# Reading an antibody interface on a PTS transporter subunit

The surface this binder covers is made of short loops, the neighbouring strands and part of a helix. It belongs to the PTS glucose/sucrose transporter subunit IIB from Actinomycetes, and the binder is an antibody Fv. All structures and binding effects described here are computed predictions rather than measurements.

Target sequence: MTTAQPAPPYPGDKYQATAAVLRDLLGGSGNITALEHCVTRLRLSLTERSLVNDTALRDHPAVLGVLERDTFQIIVGPAAVAPLTAALRHLLGPDADS

Starting heavy and light chains: VH: QVQLQESGPGLVKPSETLSLTCTVSGFSISGYDWHWVRQAPGKGLEWLGVITDDGESFYNTPFTSRLTISVDTSKNQFSLKLSSVTAADTAVYYCARAGSTYFDHWGQGTLVTVSS VL: EIVLTQSPDFQSVTPKEKVTITCRASQSVLNYLHWYQQKPDQSPKLLIKHATQSVSGIPSRFSGSGSGTDFTLTINSLEAEDAATYYCQQTYSESMTFGQGTKLEIK

Backbone model:
């Protein structure tokens, strides 16, 4: 008996909608070359930093802060970070993982 | 080469504070999350908590009243304090690094015994 | 709290056999499930990340499968040095948890 149906790959419509907005504010899928996350932050590699809409990004309700260290980082909090990353990866496709 | 090393007293009396430091070498603390995990003798792994490189801490629920994790970036160290210890806190304590959420580097572990 | 239940707790295995260890989560963790190996008196070592992804320096005989709530670590053609305790870990929730462990011993 196999009770393990594939889990939904995405956590829900809220995160999918937020991910689509963040992708656009980050300059679109073509601007994002890598995506990871830590406990509270998305960690992104961007092709062209100037394509980021800084004001709209920082004003977005899901964005608690923005940090620029080795990567471009968006603080979204410990509850949202995993489901939001999964949603964003789905929108970007496999290229963002490389 | 990233190395993590736990240090601190191996023997702590009941009701006192267990205090450990993890020294990170070969890499900067910035850009990573830093975790503490413990393992009672003969038992499994128990996550205690994390500190982000900007100083925000999150603790496993049973420890929220007793646990403090802190970071000192100038020394490339992060620390654990666990107050009001009992014999149940006897364990090997590990520090660990996460760049994502999985732990890609672990310290050697240090045994802390809580005994009268 | 997300509980991870591993099966079996203990298994005595023969070299060259295929070994399967399962981890069941009490609710979906998507692919935020990682596997660690801990040899006696050593620190844990990461084997598999994100359910199925290989880790540099880990022998190819180790593989992971599953998503959501049901996960499997597979060791194809077991080696004697694989005698260890294996833990799954979820990092989907704010409160990370480990499975109770699966101890493998060589017969």
């Amino acid at each position: 008996m196999t009770t393990a149906q594939p889990a939904p790959p995405y956590p829900g419509d809220k995160y999918q909608a937020t991910a689509a907005v963040l992708r656009d504010l980050l300059g679109g899928s073509g601007n994002i070359t890598a995506l990871e996350h830590c406990v509270t932050r998305l960690r992104l590699s961007l092709t062209e930093r100037s394509l980021v809409n800084d004001t709209a990004l920082r004003d977005h309700p899901a964005v608690l802060g923005v940090l620029e260290r080795d990567t471009f980082q968006i603080i979204v909090g410990p509850a949202a970070v995993a489901p939001l990353t999964a949603a964003l990866r789905h929108l970007l496709g496999p290229d963002a993982d490389s | 080469q990233v190395q993590l090393q736990e240090s601190g007293p191996g023997l702590v009396k009941p009701s006192e504070t267990l205090s450990l430091t993890c020294t990170v070498s070969g890499f900067s603390i910035s850009g990573y999350d830093w975790h503490w995990v413990r393992q009672a003798p003969g038992k499994g792994l128990e996550w205690l908590g994390v500190i982000t490189d900007d100083g925000e801490s999150f603790y496993n629920t049973p420890f929220t009243s007793r646990l403090t994790i802190s970071v000192d970036t100038s020394k490339n160290q992060f620390s654990l304090k666990l107050s009001s210890v009992t014999a149940a806190d006897t364990a090997v304590y590990y520090c660990a690094r996460a760049g994502s959420t999985y732990f890609d580097h672990w310290g050697q572990g240090t045994l802390v015994t809580v005994s009268s | 709290e997300i509980v991870l239940t591993q099966s079996p707790d203990f298994q005595s295995v023969t070299p060259k056999e295929k070994v399967t260890i399962t981890c069941r989560a009490s609710q979906s963790v998507l692919n935020y499930l990682h596997w660690y190996q801990q040899k006696p008196d050593q620190s844990p070592k990461l084997l598999i990340k994100h359910a199925t992804q290989s880790v540099s320096g880990i022998p190819s005989r180790f593989s992971g499968s599953g998503s959501g709530t049901d996960f499997t670590l597979t060791i194809n053609s077991l080696e004697a040095e694989d005698a260890a305790t294996y833990y799954c870990q979820q990092t989907y929730s704010e409160s990370m948890t480990f499975g109770q462990g699966t101890k493998l011993e060589i017969k």

Numbering runs sequentially along each chain, not by an antibody scheme. Each variant is made from, and compared with, the best design so far, called the incumbent.

## Around the target's Cys38–Thr40 loop

Do heavy p.Asp33Ala and p.Phe58Tyr together make a better or a worse binder? A worse one, by prediction. In the starting design, heavy Asp33 forms a salt bridge with target Arg41 and a hydrogen bond to the backbone of target Val39, while heavy Phe58 rests against target Thr40 and Pro78. Alanine cannot make those polar contacts, but the variant has no reliable pose and neither edit can be blamed alone.

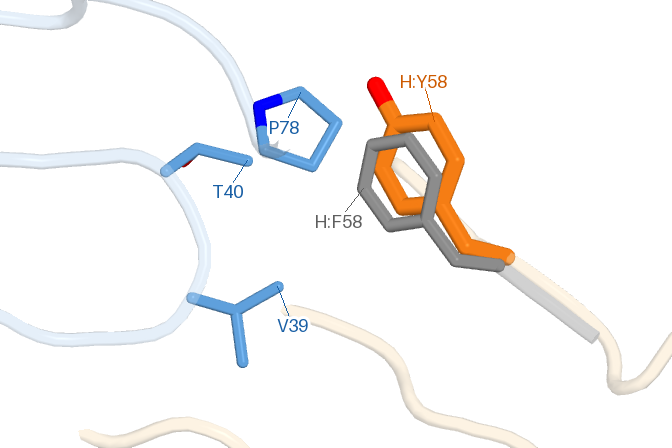
Heavy p.Phe58Tyr overlaid on the earlier pose, with the old side chain gray, the new one orange, and target Val39, Thr40 and Pro78 blue. In every panel, a dashed line is a polar contact in that particular model; a bond that most other predictions lack is treated as absent in the text.

Does heavy p.Thr101Phe improve binding? No, the prediction is a regression. Heavy Thr101 sits against target His37 and Cys38. A phenyl ring may be too bulky there, though the variant's placement is too uncertain to tell.

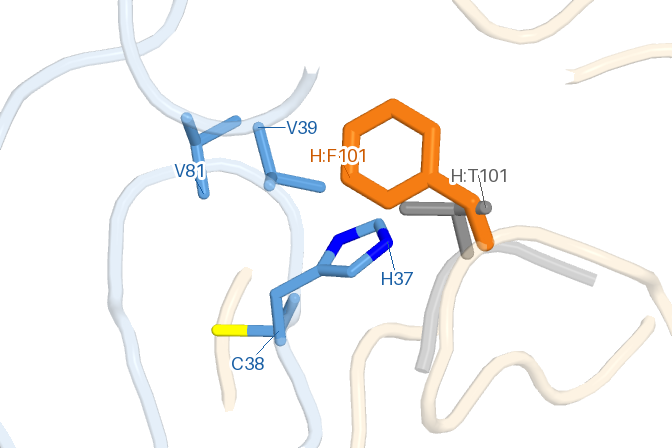
Heavy p.Thr101Phe with target His37, Cys38, Val39 and Val81.

What do heavy p.Thr52Ala and p.Thr101Phe together do to affinity? They are predicted to lower it. Heavy Thr52 only grazes target Thr40 and Arg41, and trimming it does not rescue the phenylalanine edit. The new contacts cannot be modelled with confidence.

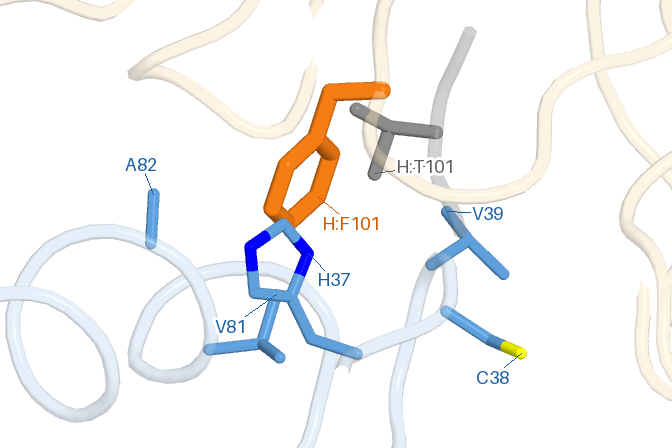
Heavy p.Thr101Phe with target His37, Cys38, Val39, Val81 and Ala82.

Is heavy p.Asp33Glu with light p.Leu30Ser beneficial, detrimental or neutral? Neutral, as computed, so the starting design remains the incumbent. Glutamate keeps the charge that pairs with target Arg41, and light Leu30 only skims target Pro8, Pro9 and Ala86. That may explain the tolerance, but no dependable pose confirms it.

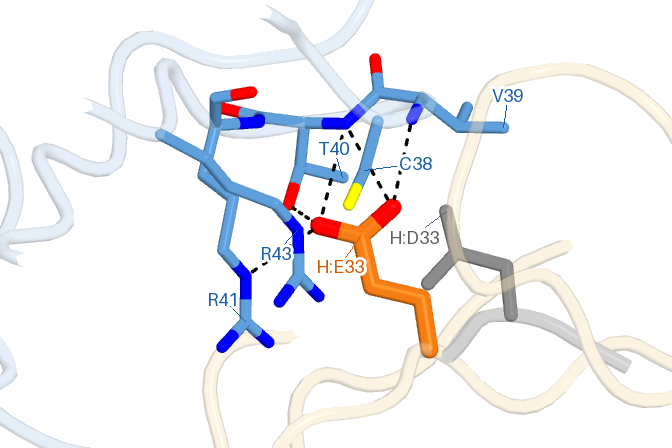
Heavy p.Asp33Glu with target Cys38, Val39, Thr40, Arg41 and Arg43.

## CDR-H2 and the target's strands

Would you expect heavy p.Glu56Ile to loosen the binder's hold? No, it tightens the predicted hold greatly, and this variant becomes the incumbent. The glutamate has no steady partner, whereas isoleucine packs against target Leu64 and Ile75. Covering these hydrophobic strand residues with a nonpolar side chain probably drives the gain. Heavy Asp33 and Val50 also move their packing onto target Thr40, to which the aspartate gains a hydrogen bond.

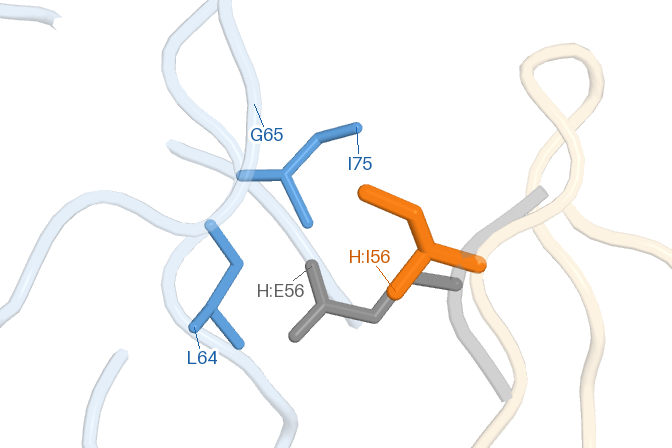
Heavy p.Glu56Ile with target Leu64, Gly65 and Ile75, the old binder overlaid on the new pose.

Does heavy p.Phe58Arg make a better or a worse binder? A worse one, in the model. In the incumbent, the ring lies across target Thr40, Leu64, Ile75, Gly77 and Pro78. Arginine packs only against target Val39, and the pose shifts. This largely nonpolar patch seems to suit an aromatic ring better than a flexible, charged chain.

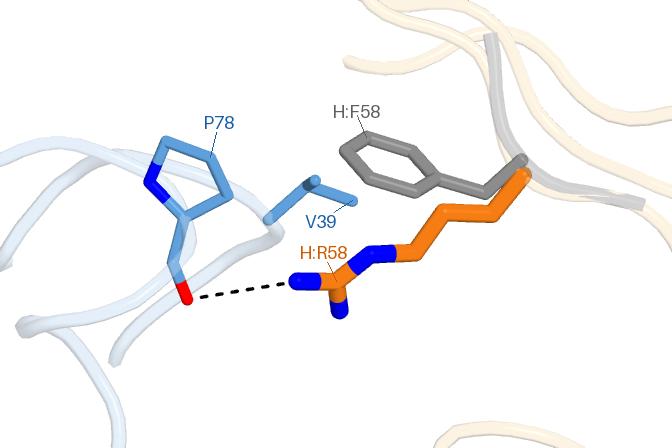
Heavy p.Phe58Arg with target Val39 and Pro78, the old binder overlaid on the new pose.

Is heavy p.Ile56Trp an improvement in binding? No, it is a predicted regression. Tryptophan still reaches target Leu64 and Ile75, but heavy Thr52 loses its packing against the latter. Size apparently matters too: the large ring may crowd its neighbour away.

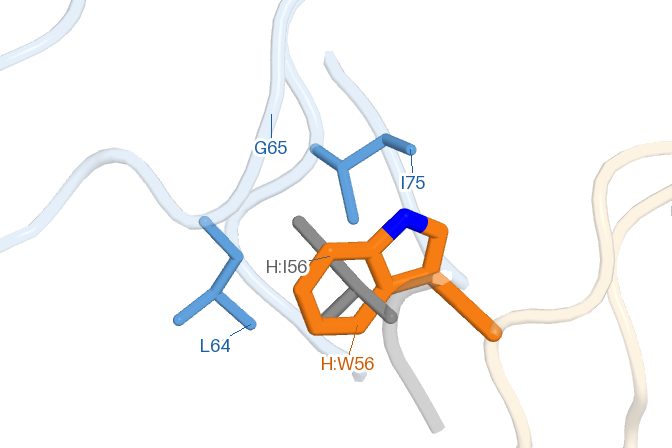
Heavy p.Ile56Trp with target Leu64, Gly65 and Ile75.

## The CDR3 and CDR1 loops

What do heavy p.Gly99Tyr and light p.Glu94Arg do to affinity? They lower the predicted affinity sharply. Heavy Gly99 brushes target Cys38 and Arg43, and tyrosine merely brushes target Glu36 instead. Light Glu94 lies against target Pro78 and Ala79, while arginine keeps only the alanine contact. Added bulk, reversed charge or both could be responsible.

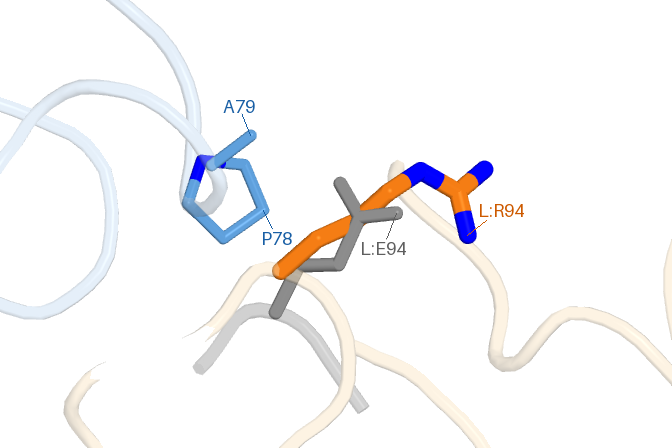
Light p.Glu94Arg with target Pro78 and Ala79.

Which label fits light p.Ser93Gly: beneficial, detrimental or neutral? Beneficial, by prediction, and the edit is carried forward. Serine and glycine both hardly reach target Pro78, so the contacts do not explain the gain. Glycine may let CDR-L3 adopt a more comfortable backbone shape.

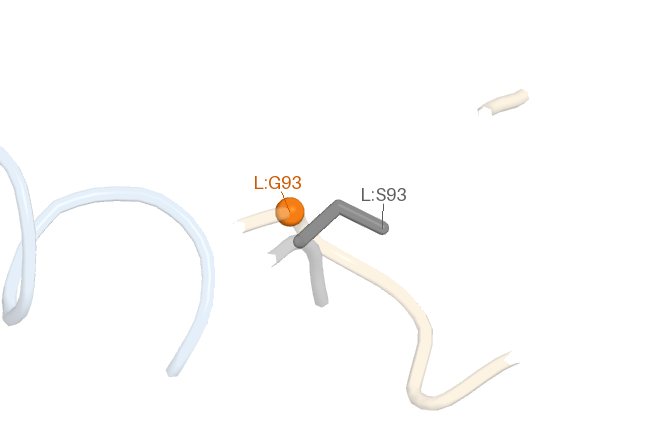
Light p.Ser93Gly, with no target residue close enough to draw.

Would you expect heavy p.Tyr32Asp with heavy p.Ala98Ser to loosen the hold? No, the modelled hold tightens, and both edits join the incumbent. Heavy Tyr32 only skims target Arg41 and Arg43, whereas heavy Asp32 hydrogen-bonds to target Arg41 through its own backbone. Heavy Ser98 just reaches target Val39, where alanine has no steady contact, and heavy Ser30 loses a hydrogen bond to target Arg69. Extra negative charge near the arginines plausibly helps, but neither edit is tested alone.

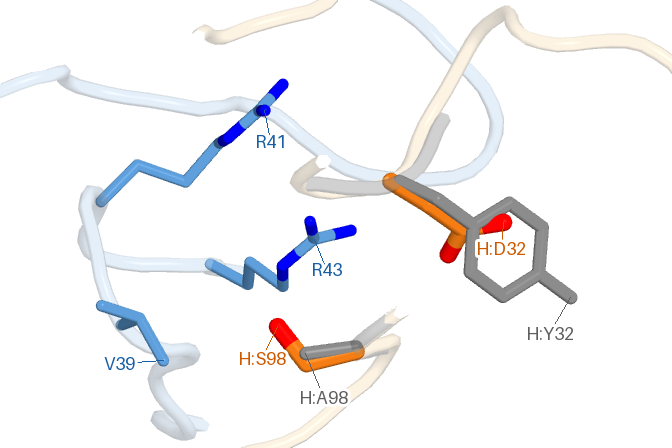
Heavy p.Tyr32Asp and p.Ala98Ser with target Val39, Arg41 and Arg43, the old binder overlaid on the new pose.

Does light p.Gly93Met give a better or a worse binder? A worse one, as computed. Methionine adds packing against target Pro83, but light Glu94 loses target Ala79 and heavy Ile56 loses target Leu64. The new contact seems to cost more elsewhere than it brings.

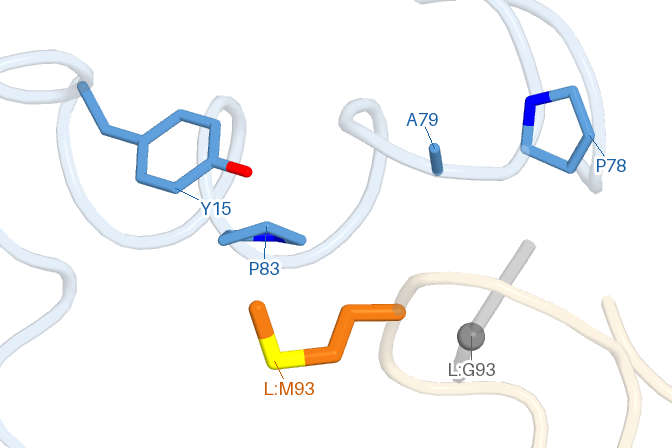
Light p.Gly93Met with target Tyr15, Pro78, Ala79 and Pro83.

Does heavy p.Asp33Ser with light p.Tyr92Arg improve binding? No, a large regression is predicted. Heavy Asp33 hydrogen-bonds to the backbone of target Val39 and Thr40 and forms a salt bridge with target Arg41; serine offers only a hydrogen bond to that arginine. Light Tyr92 leans on target Ala82, which its replacement scarcely touches. Heavy Val50 and Thr52 lose packing too. Both edits remove contacts, so their shares of the loss are unknown.

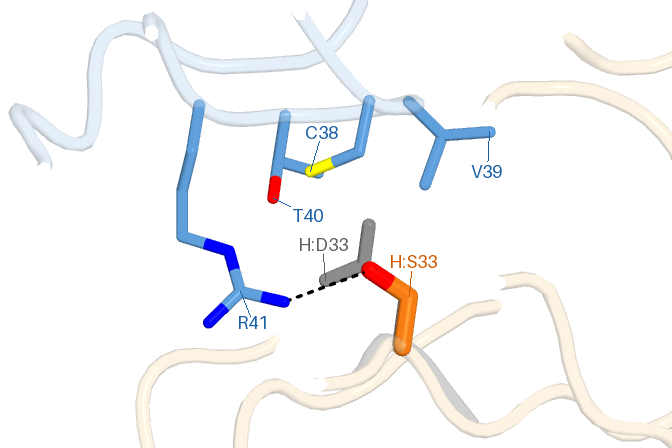
Heavy p.Asp33Ser with target Cys38, Val39, Thr40 and Arg41.

What do heavy p.Gly99Leu and light p.Tyr32Phe do to affinity? Nothing meaningful; predicted affinity holds steady and the incumbent stays. The leucine finds no steady partner. The phenylalanine keeps its ring against target His37 but gives up tyrosine's hydrogen bond to it and the packing against target Ala82. Those contacts may be dispensable, unless the two edits offset each other.

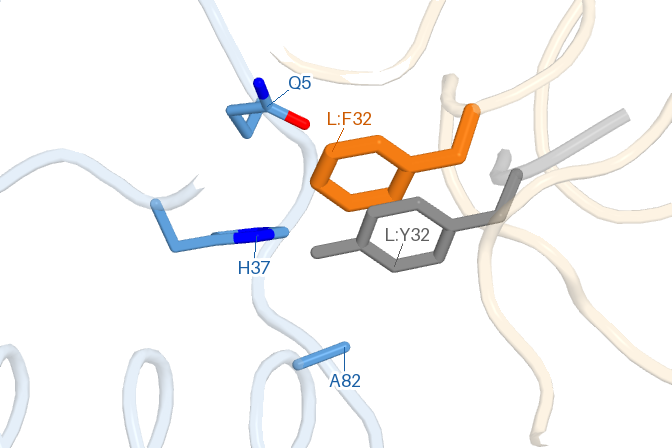
Light p.Tyr32Phe with target Gln5, His37 and Ala82.

## Across the heavy chain's footprint

Is heavy p.Ser100Val beneficial, detrimental or neutral? Neutral in the model, and it is not kept. In this incumbent, serine only grazes target His37, Cys38 and Val39, and valine does the same, so polarity seems to matter little here.

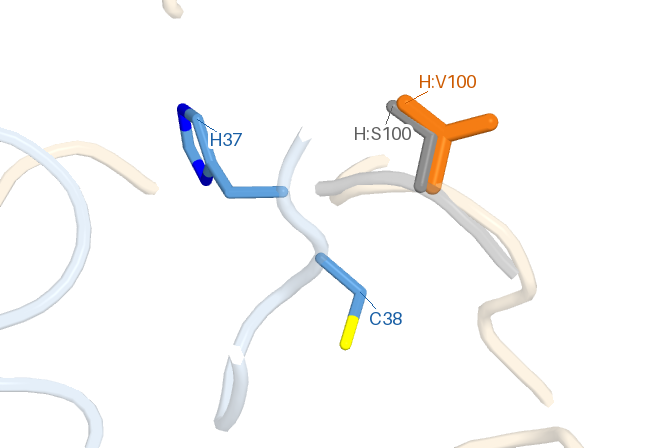
Heavy p.Ser100Val with target His37 and Cys38.

Would you expect heavy p.Ser100Thr to loosen the hold? No, the predicted hold is about the same, and serine stays. Threonine replaces the glancing contacts with a backbone-to-backbone hydrogen bond to target Val39. Such a bond may bring little net gain because both partners give up bonds to water.

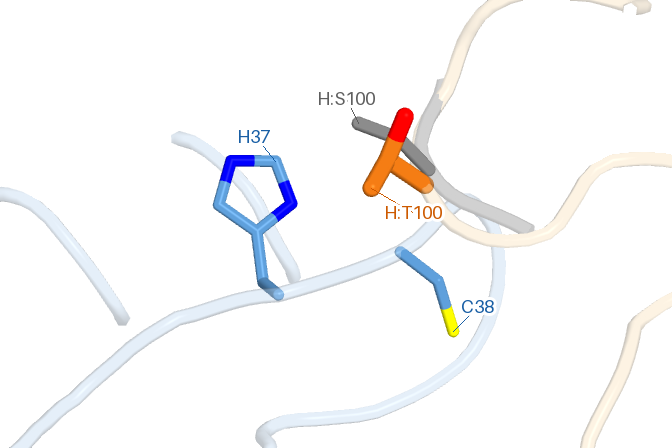
Heavy p.Ser100Thr with target His37 and Cys38.

Does heavy p.Gly31Trp make a better or a worse binder? A worse one, by prediction. Its backbone hydrogen bond to target Arg43 survives, and the ring adds packing against target Arg69 and Asp70, but heavy Ile56 comes away from target Leu64. Covering charged residues may be a poor trade for that hydrophobic contact.

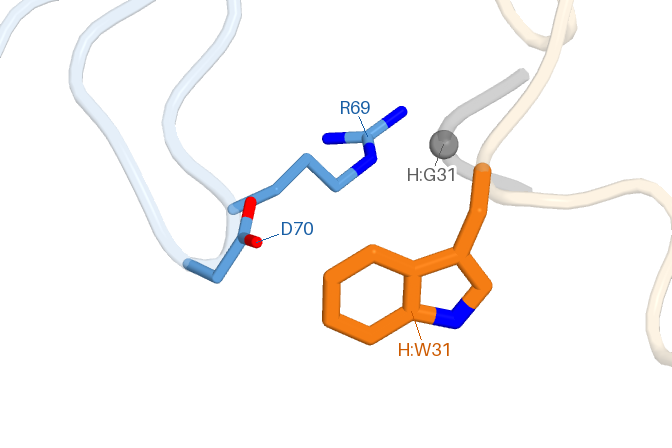
Heavy p.Gly31Trp with target Arg69 and Asp70.

Is heavy p.Gly99Glu an improvement? No; computed binding is neither better nor worse, and glycine stays. Although the glycine lies near target Arg43, glutamate makes no steady target contact. A nearby opposite charge does not guarantee a salt bridge.

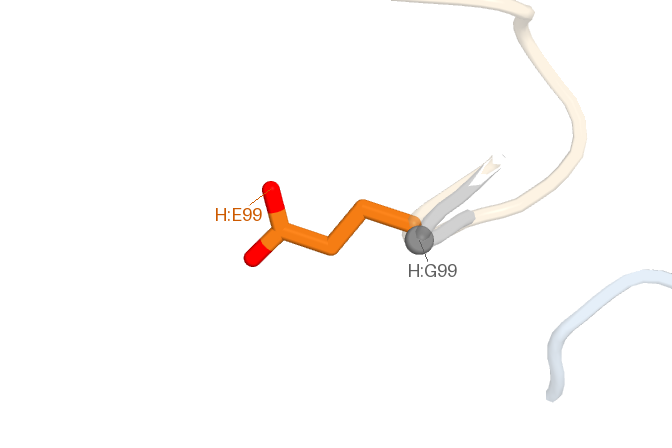
Heavy p.Gly99Glu, with no target residue close enough to draw.

What does heavy p.Thr52Ala alone do to affinity? It lowers the predicted affinity. Heavy Thr52, marginal in the starting design, now nestles against target Thr40, Arg41 and Ile75. Alanine keeps only the first contact, probably because it is too short to reach the others.

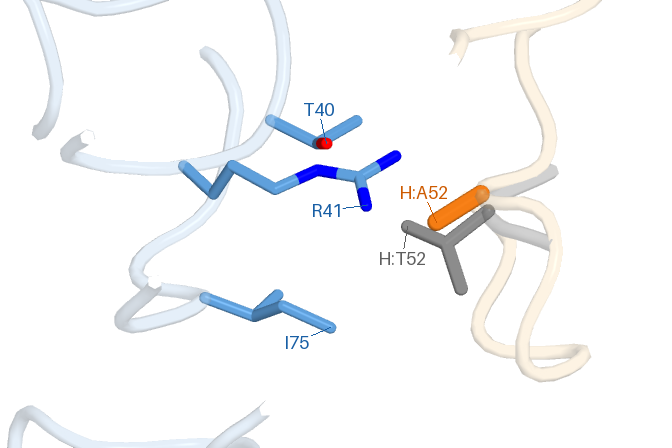
Heavy p.Thr52Ala with target Thr40, Arg41 and Ile75.

## The whole interface

The best design carries heavy p.Tyr32Asp, p.Glu56Ile and p.Ala98Ser with light p.Ser93Gly. It is predicted to bind far better than the starting design, and its interface is modelled with confidence.

Its sequences: VH: QVQLQESGPGLVKPSETLSLTCTVSGFSISGDDWHWVRQAPGKGLEWLGVITDDGISFYNTPFTSRLTISVDTSKNQFSLKLSSVTAADTAVYYCARSGSTYFDHWGQGTLVTVSS VL: EIVLTQSPDFQSVTPKEKVTITCRASQSVLNYLHWYQQKPDQSPKLLIKHATQSVSGIPSRFSGSGSGTDFTLTINSLEAEDAATYYCQQTYGESMTFGQGTKLEIK

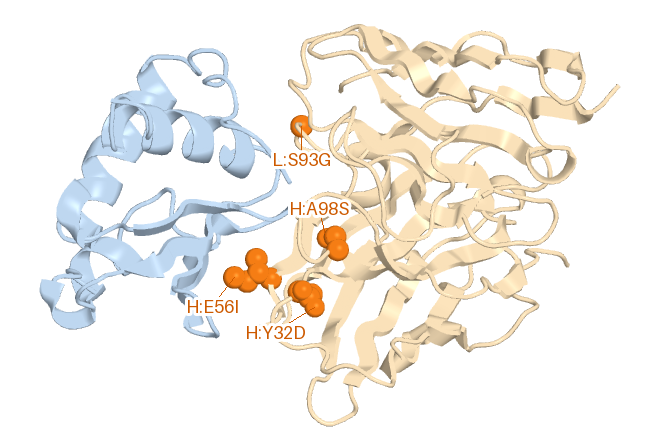
The final complex, with the target pale blue, the binder pale orange and the side chains that differ from the start as orange spheres.

The predictions favor acidic side chains facing the target's arginines. Heavy Asp33 pairs with target Arg41 and grips the adjacent loop, while heavy Asp53 pairs with target Arg41 and Arg69. Heavy Asp32 and Ser98 are favored as a pair.

Over target Leu64, Ile75 and Thr40, they favor closely fitted packing: a medium-sized hydrophobic residue at heavy 56, an aromatic ring at heavy 58 and threonine rather than alanine at heavy 52. On the light chain, the rings of Tyr32 and Tyr92 cover target His37 and Ala82, and glycine is the best residue tried at light 93. Heavy 100 tolerates small substitutions, and heavy 99 accepts glutamate, without gain.

The predictions argue against bulky rings at heavy 31, 56 and 101, glutamate at heavy 56 and arginine at heavy 58. Removing the acid at heavy 33 or placing arginine at light 92 or 94 also looks risky, though that evidence comes only from paired edits.